Student: The target is the Regulator of ribonuclease activity B domain-containing protein from Acinetobacter junii, and the binder is a nanobody. Which surface of the target does it cover?
Target sequence: MGGLPSNRAVVENLLHHGDRLEIARPVCHWLFFQNETDLAECVHKTQALGFEVVQIDQLDDEHMKFSLQISRIDHVDQYSIDRCTLELLELCKLYNAEYDGWETEVVID
Starting nanobody: QVQLQESGGGLVQAGGSLRLSCAVSGIDISHRRAYWYRQAPGKQRELVAIIRRSGKALYADSAKGRFTISRDNTKNTVYLQMDNLKPEDTAVYYCNASDLGISYWGQGTQVTVSS

This is the structural model for those sequences.
């Protein structure tokens, strides 16, 4: 997993910054692929789930040849983000991709 | 307060080199994912390099063999060494770092490569 922080640690960090987790916000996710076919199929699956492609980059690496950044408006309470990341982890398993975590902005209200 | 401050940009002739620095304050960059992006006028921002939490570096294909990202944990600084620069490398270069899911951006530094 490359030392990814747990969802709980991220959620607690958001709470520490004054985010009440009540407002859905854009949540960005990183996925890495070994080949273009797996990337293309996973992109279609994520779009069917309501994700938008933010960026695709071709990488100079023996194993991680492509990066995919996707985003969707989601709540980030523990339950919501655990369901989201579990679903993405299952897609990564199906398409031999590596899930490299999620990022969002603090929402204060 | 987390701040990312890029430096080291400037005007350079094709074939030359520059070293960009991203000085980080407010968080410990040790074991944090950091990125260099660039954006040319009128173009979409593109990834240049990633240094992962493990320290593994990944590079955009456009940077192949010419750029090196590194992290100096004692100086809390991320670097991008850029060699054999080409006019198409002309862009504003941005540092980005993630701290437990929260993304922080620098203000950018201009790199201009003349032919």
């Amino acid at each position: 997993m490359g030392g990814l922080p747990s969802n709980r640690a991220v959620v607690e960090n958001l709470l520490h910054h004054g985010d009440r987790l009540e407002i859905a916000r854009p949540v960005c996710h990183w996925l890495f692929f070994q080949n273009e076919t797996d990337l293309a199929e996973c992109v279609h699956k994520t779009q069917a789930l309501g994700f938008e492609v933010v960026q695709i980059d071709q990488l100079d690496d023996e194993h991680m040849k492509f990066s995919l950044q996707i985003s969707r408006i989601d709540h980030v309470d523990q339950y919501s983000i655990d369901r989201c990341t579990l679903e993405l982890l299952e897609l990564c398993k199906l398409y031999n991709a590596e899930y490299d975590g999620w990022e969002t902005e603090v929402v204060i209200d | 307060q987390v701040q990312l401050q890029e430096s080291g940009g400037g005007l350079v002739q094709a074939g030359g080199s520059l070293r960009l620095s991203c000085a980080v304050s407010g968080i410990d960059i040790s074991h944090r994912r950091a990125y260099w992006y660039r954006q040319a006028p009128g173009k979409q921002r593109e990834l240049v390099a990633i240094i992962r939490r493990s320290g593994k570096a990944l590079y955009a294909d456009s940077a192949k063999g010419r750029f090196t990202i590194s992290r100096d944990n004692t100086k809390n600084t991320v670097y991008l060494q850029m060699d054999n620069l080409k006019p198409e490398d002309t862009a504003v270069y941005y540092c980005n770092a993630s701290d437990l899911g929260i993304s922080y951006w620098g203000q950018g530094t201009q790199v201009t490569v003349s032919s």

Tutor: It covers a mixed surface. Trp30 and Phe32 give the target's strands an aromatic patch, with Met64 in a nearby loop. Around it sit acids: Asp60 and Asp61 in a loop, Glu98, Asp100 and Glu103 on strands. A helix adds Val10, Asn13, Leu14 and His17. The binder's CDR1 faces Asp100 and Glu103, CDR2 spans the aromatic patch and the acidic loop, and CDR3 runs along the helix. Residues are numbered sequentially along each chain. All structures, and the direction of every binding change, come from computation; no measurement has confirmed them.

Student: The first trial is L100F+S103R, both in CDR3. Which way does binding to the target go?

Tutor: No directional change is predicted, so the parent stays. The binder's Leu100 lies against the target's Pro5 and Asn13, and its backbone hydrogen-bonds to Asn13. Phe100 keeps that bond but trades Pro5 for Ala9. Ser103 only grazes the target's Glu103 and Thr104, whereas Arg103 forms a salt bridge with Glu103. The contacts don't explain why this gains nothing.

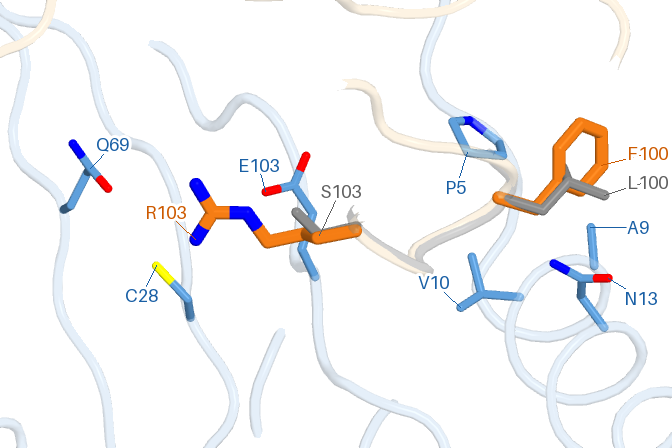
Close-up of L100F+S103R, with the old side chains gray, the new ones orange and target residues including Pro5, Ala9, Asn13 and Glu103 blue. In every panel, a dashed line is a polar contact in that particular model; only those that persist from model to model count as bonds in the text.

Student: Next is R33Y+S103R, in CDR1 and CDR3. Does binding drop?

Tutor: Yes, it is predicted to drop, and the parent stays. The binder's Arg33 has salt bridges with the target's Asp100 and Glu103. Tyr33 keeps only a hydrogen bond and surface contact with Asp100. Arg103 pairs with Glu103 and reaches Gln69, but the binder's Arg52 and Leu58 both lose Met64. Losing Arg33's charge pairs may contribute; the trial can't isolate it.

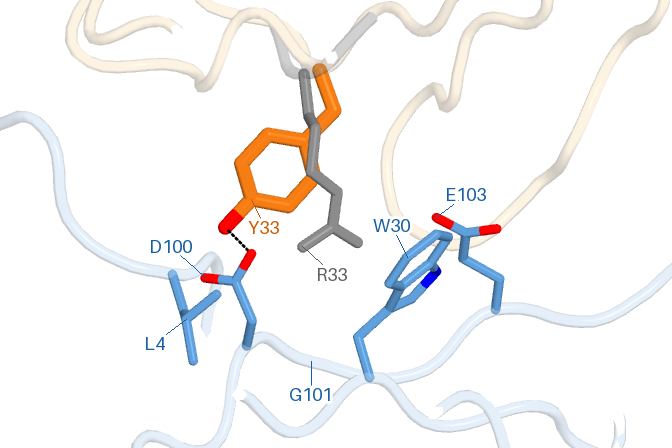
Close-up of R33Y, with the target's Trp30, Asp100 and Glu103 drawn.

Student: Take R53K+I102F, in CDR2 and CDR3. Does it tighten or loosen the modelled complex?

Tutor: It loosens the modelled complex, by a large margin, and isn't carried forward. The binder's Arg53 hydrogen-bonds to the backbone of the target's Gly3 and touches Pro5; Lys53 loses both. Phe102 still sits among the target's Leu14, His17 and Val106, as Ile102 does. Its larger ring may fit that patch poorly, though the two substitutions can't be separated.

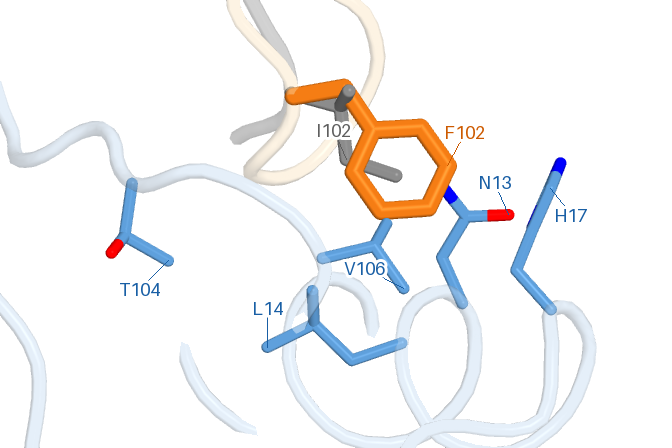
Close-up of I102F, with the target's Leu14, His17 and Val106 drawn.

Student: What is the expected outcome of D99S+L100R+S103G, all in CDR3?

Tutor: Binding is likely impaired relative to the parent, which stays. The binder's Asp99 and Leu100 each have a backbone hydrogen bond to the target's Asn13, and both bonds go. Arg100 swaps Pro5 for Val10, while Gly103, like Ser103, makes only slight contact. A charged side chain probably suits this partly nonpolar spot less than leucine does, but the three substitutions came together.

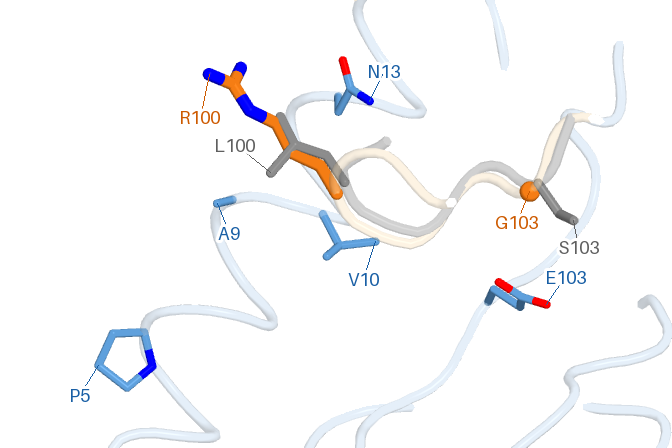
Close-up of L100R+S103G, with the target's Pro5, Val10, Asn13 and Glu103 drawn.

Student: Does G101I+I102S, at neighbouring CDR3 positions, tend to improve or spoil binding?

Tutor: It tends to spoil it, severely, in the predictions; the parent stays. In the parent, Gly101 pairs backbone to backbone with the target's Thr104, and Ile102 covers Leu14, His17 and Val106. The model finds no reliable placement for the variant, so its new contacts can't be read. Small, polar serine may be unable to replace isoleucine's nonpolar surface, and bulk at position 101 is equally suspect.

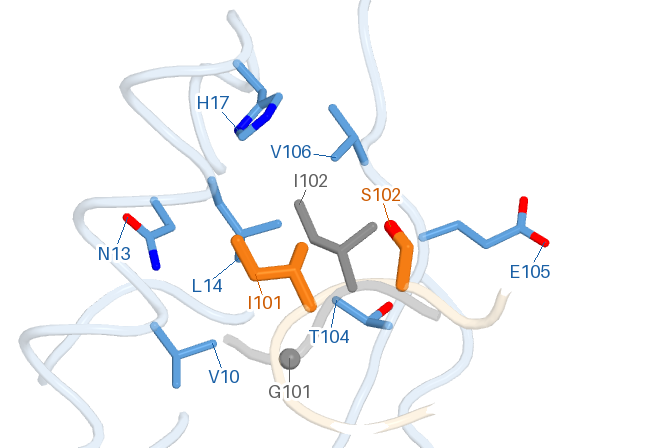
Close-up of G101I+I102S, with the target's Leu14, His17, Thr104 and Val106 drawn.

Student: True or false: S98T+G101R, also in CDR3, changes binding very little?

Tutor: False; binding is predicted to deteriorate greatly, and the parent stays. Ser98 hydrogen-bonds to the target's Glu103, and Gly101 has its backbone pairing with Thr104. Again the model gives no dependable placement to read. Serine to threonine is a modest change, so the large arginine in glycine's place is the likelier problem, though that is unproven.

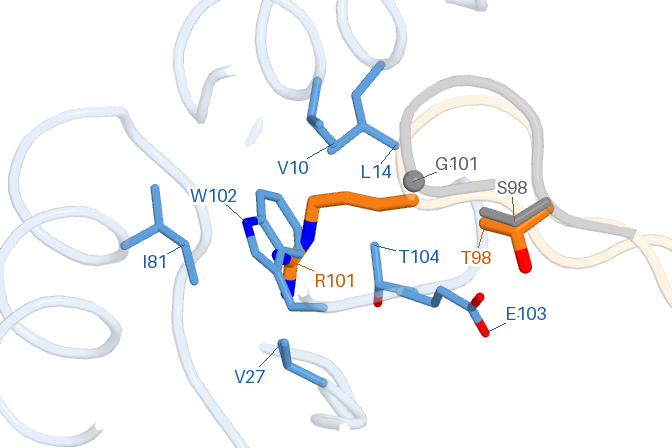
Close-up of S98T+G101R laid onto the earlier design's pose, with the target's Trp102, Glu103 and Thr104 drawn.

Student: Now R53G+S98R, in CDR2 and CDR3. Which direction?

Tutor: Upward: binding is predicted to improve, and this variant becomes the parent. Gly53 gives up Arg53's contacts with the target's Gly3 and Pro5. Arg98 forms a salt bridge with the target's Glu103 and hydrogen-bonds to the backbone of Asp100. The binder's Arg33 and Tyr35 lose their bonds to Glu103 in exchange. Positive charge beside this acid plausibly helps, but R53G came along with it.

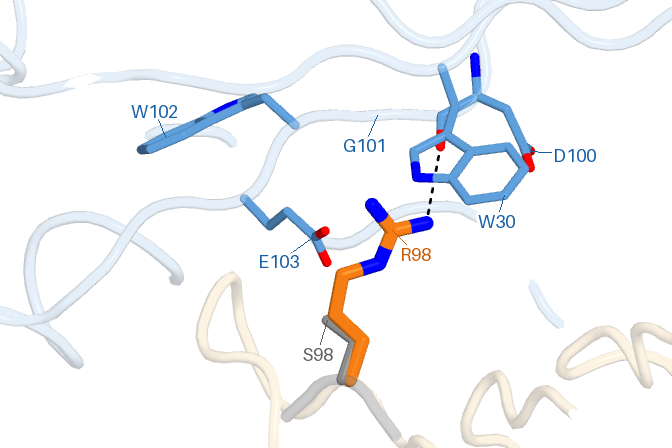
Close-up of S98R, with the target's Trp30, Asp100 and Glu103 drawn.

Student: On that parent, consider G53R+S54D in CDR2 with D99N in CDR3. Does binding drop?

Tutor: Yes, a drop is predicted, and the parent stays. Arg53 regains its hydrogen bond to the backbone of the target's Gly3, and position 54 touches nothing before or after. Asn99 loses the backbone bond to the target's Asn13 that Asp99 makes. Elsewhere, the binder's Arg52 loses its salt bridge with Asp100, which may be part of the cost.

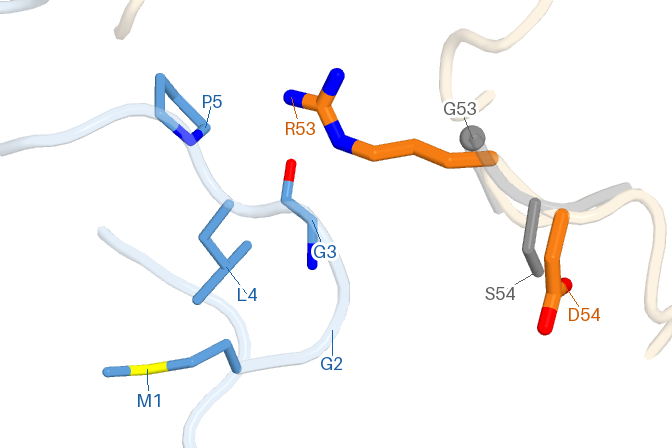
Close-up of G53R+S54D, with the target's Gly3, Leu4 and Pro5 drawn.

Student: And S54G+K56Q in CDR2 plus G101S+S103V in CDR3: tighter or looser?

Tutor: Looser, according to the model, so the parent stays. Lys56 has a salt bridge with the target's Asp61; Gln56 hardly meets it. Ser101 keeps the backbone pairing with Thr104 and adds contacts with Val10 and Trp102, and Val103 rests on the target's Glu103. The binder's Leu100, however, loses its backbone bond to Asn13. Uncharged Gln56 may be one weakness among several possible ones.

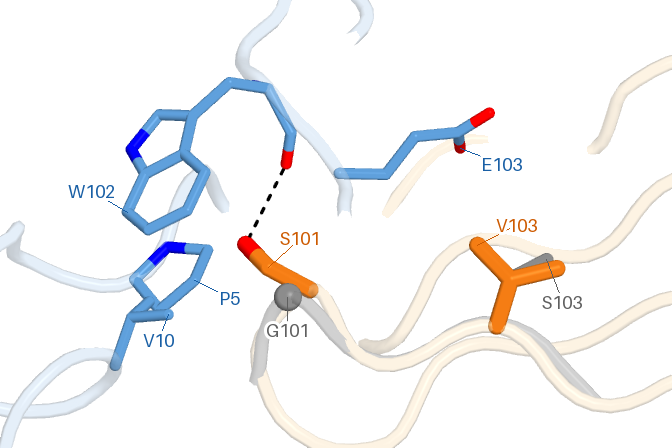
Close-up of G101S+S103V, with the target's Val10, Trp102 and Glu103 drawn.

Student: What is expected of K56Y+L58T, both in CDR2?

Tutor: Binding is likely much impaired relative to the parent, which stays. Tyr56 replaces the salt bridge to the target's Asp61 with a hydrogen bond. Leu58 covers Phe32, Asp61 and Met64; Thr58 leaves them all and touches only Leu59. Threonine is smaller and more polar, so it probably covers this nonpolar patch poorly. The pair alone can't show which substitution matters more.

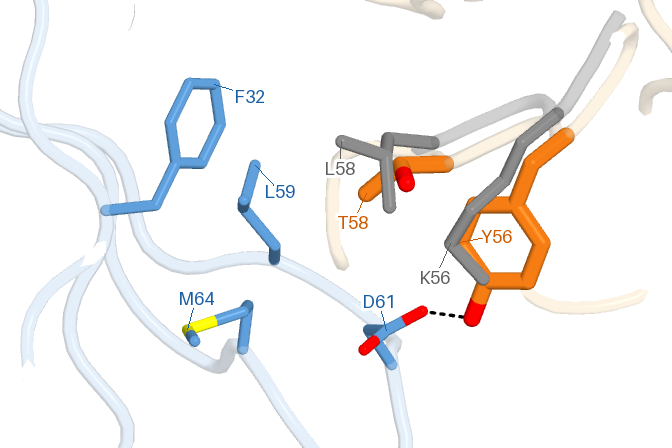
Close-up of K56Y+L58T, with the target's Phe32, Leu59, Asp61 and Met64 drawn.

Student: Does D28T+R32K in CDR1 with G53D+K56Y in CDR2 tend to improve or spoil binding?

Tutor: It tends to improve it, by prediction, and it becomes the new parent. Positions 28 and 32 touch nothing before or after, and Asp53 only brushes the target's Gly3. Tyr56 hydrogen-bonds to Asp61 and also lies against it, perhaps making good the lost salt bridge. As K56Y appears here in a better design, suspicion for the previous trial shifts towards L58T, without proof.

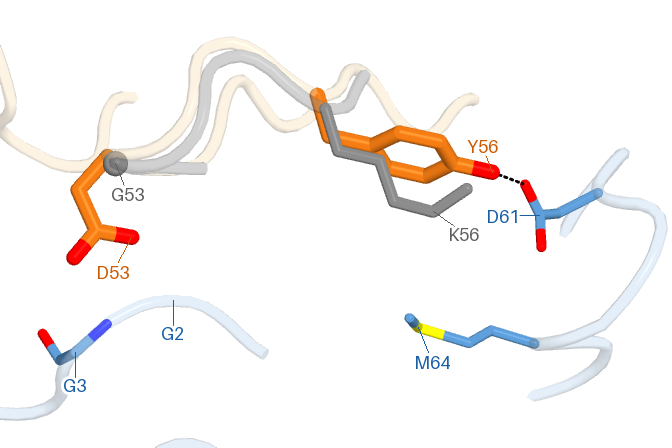
Close-up of G53D+K56Y, with the target's Gly3, Asp61 and Met64 drawn.

Student: True or false: H31G+R52K, in CDR1 and CDR2, changes binding very little?

Tutor: False; binding is predicted to deteriorate, and the parent stays. Position 31 has no target contact either way. Arg52 bridges the target's Glu98 and Asp100 and touches Met64. Lys52 here keeps Glu98 but loses the other two, touching Met1 instead. The missing charge pair with Asp100 may explain some of the loss.

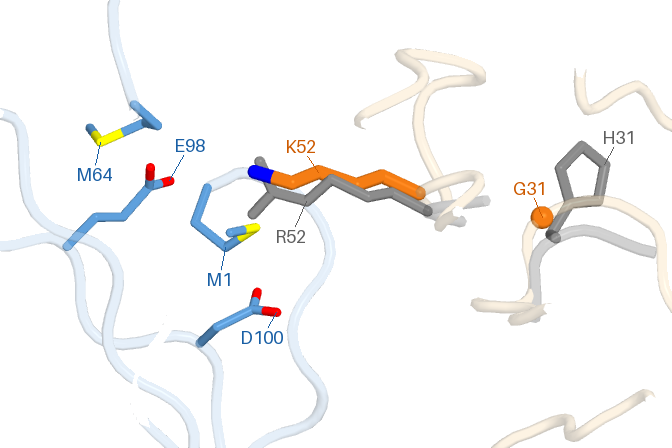
Close-up of H31G+R52K, with the target's Met1, Met64, Glu98 and Asp100 drawn.

Student: Which way does Y35W+I50T+Y59R go, with one substitution in CDR1 and two in CDR2?

Tutor: No directional change is predicted, so the parent stays. Trp35 remains against the target's Trp30, as Tyr35 is. Thr50 loses Ile50's contacts with Trp30 and Phe32. Arg59 keeps the backbone pairing with the target's Asp60 and adds a salt bridge to it. That new charge pair may offset the lost nonpolar contact.

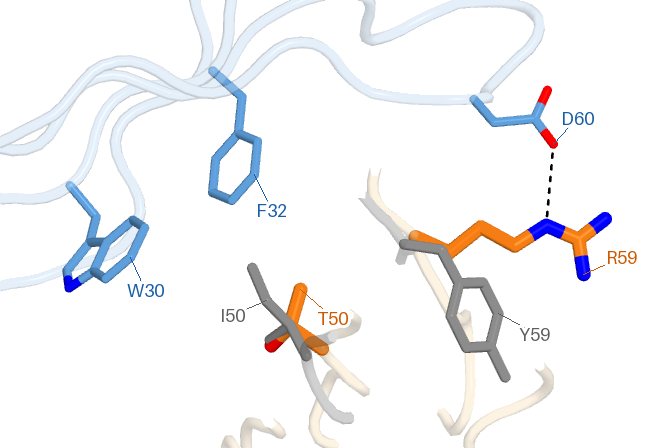
Close-up of I50T+Y59R, with the target's Trp30, Phe32 and Asp60 drawn.

Student: Does binding drop with R33K+Y59E+R98G+L100P, across all three CDRs?

Tutor: Yes, the prediction is a drop, and the parent stays. Lys33 keeps the salt bridge with the target's Asp100, and Glu59 keeps the backbone pairing with Asp60. Gly98 loses everything Arg98 has with Asp100 and Glu103. Pro100 retains the backbone bond to Asn13 but not leucine's side-chain contacts. Losing Arg98's positive charge is a plausible cause, not an isolated one.

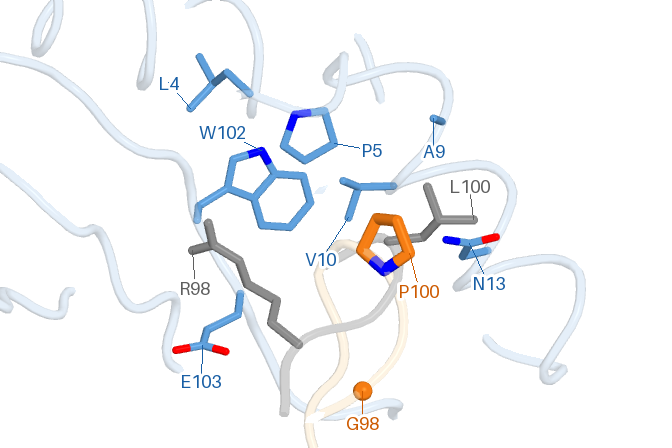
Close-up of R98G+L100P, with the target's Pro5, Asn13 and Glu103 drawn.

Student: Does R33H in CDR1 with R52K+A57L in CDR2 tighten or loosen the complex?

Tutor: It tightens the modelled complex and becomes the new parent. His33 exchanges Arg33's salt bridge for a hydrogen bond and surface contact with the target's Asp100. Lys52 this time keeps its salt bridges with both Glu98 and Asp100, and moves from Met64 to Phe32. Leu57 just reaches Asp61. Retaining both charge pairs may be why R52K is tolerated here.

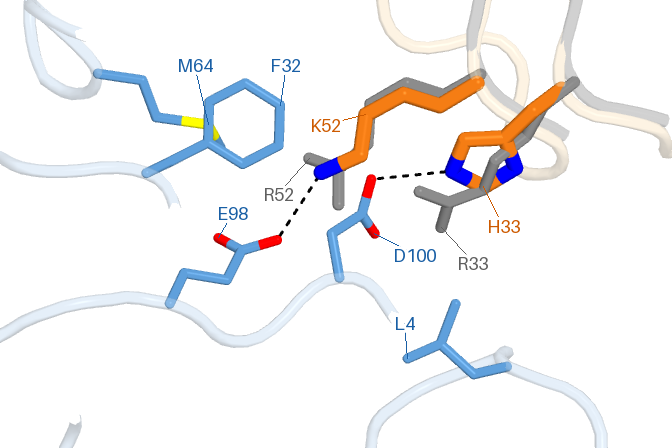
Close-up of R33H+R52K, with the target's Phe32, Met64, Glu98 and Asp100 drawn.

Student: What is expected of K52Y+Y59K in CDR2 with R98S+L100Q in CDR3?

Tutor: Binding is likely impaired by a large margin relative to the parent, which stays. The parent's Lys52 pairs with the target's Glu98 and Asp100, Arg98 with Glu103, and Leu100 meets Pro5 and Asn13. The model offers no trustworthy placement for the variant. Removing positive charge at 52 and 98, opposite acids, is a reasonable suspect.

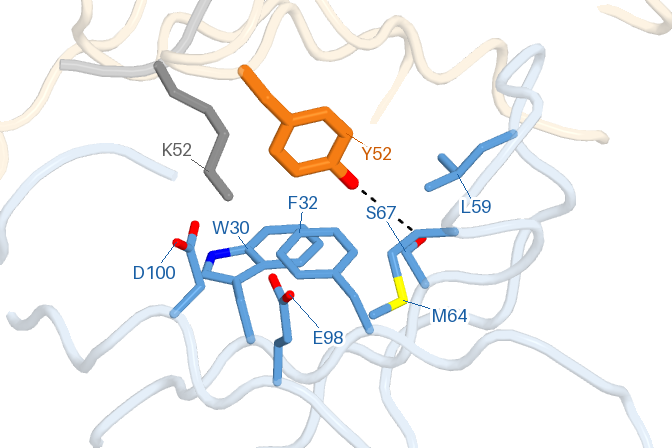
Close-up of K52Y, with the target's Trp30, Phe32, Glu98 and Asp100 drawn.

Student: Which design stands as the overall best, and how does it differ from the start?

Tutor: The parent made by R33H+R52K+A57L stands, predicted to bind far better than the start. Altogether it carries D28T, R32K, R33H, R52K, R53D, K56Y, A57L and S98R.
Final nanobody: QVQLQESGGGLVQAGGSLRLSCAVSGITISHKHAYWYRQAPGKQRELVAIIKDSGYLLYADSAKGRFTISRDNTKNTVYLQMDNLKPEDTAVYYCNARDLGISYWGQGTQVTVSS

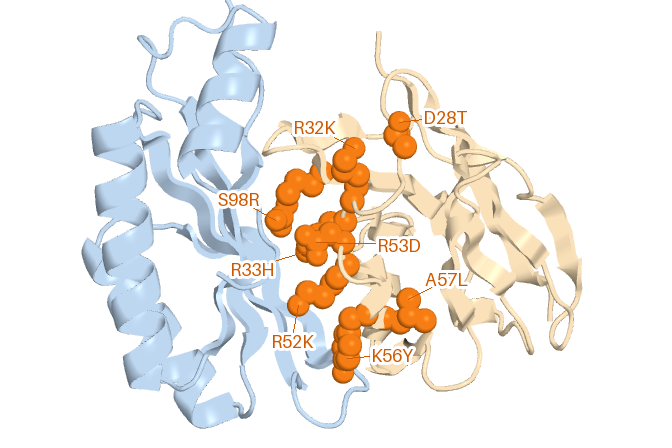
The whole final complex, with the target pale blue, the binder pale orange and the side chains that differ from the start shown as orange spheres.

Student: So what does this target want from a binder?

Tutor: The predictions favor positive side chains facing its acids: Arg98 towards Glu103, and Arg or Lys at 52, provided it reaches both Glu98 and Asp100. Position 33 can meet Asp100 through histidine, though tyrosine came with a weaker prediction on an earlier parent. At 56, tyrosine suits Asp61 better than glutamine appears to.

Nonpolar side chains belong at 58, over Phe32 and Met64, and at 102, among Leu14, His17 and Val106; isoleucine is the safest choice at 102, since both phenylalanine and serine came with large predicted losses. Leu100 is worth keeping: phenylalanine came out level, while arginine, proline and glutamine all appeared in weaker designs. Gly101 should stay, as every replacement tried there accompanied a loss, the bulky ones the largest. Position 53 needs no strong contact, since glycine and aspartate both appear in improved designs.

Most of these substitutions were tested in company, so each lesson is a lead to test singly, not a settled rule.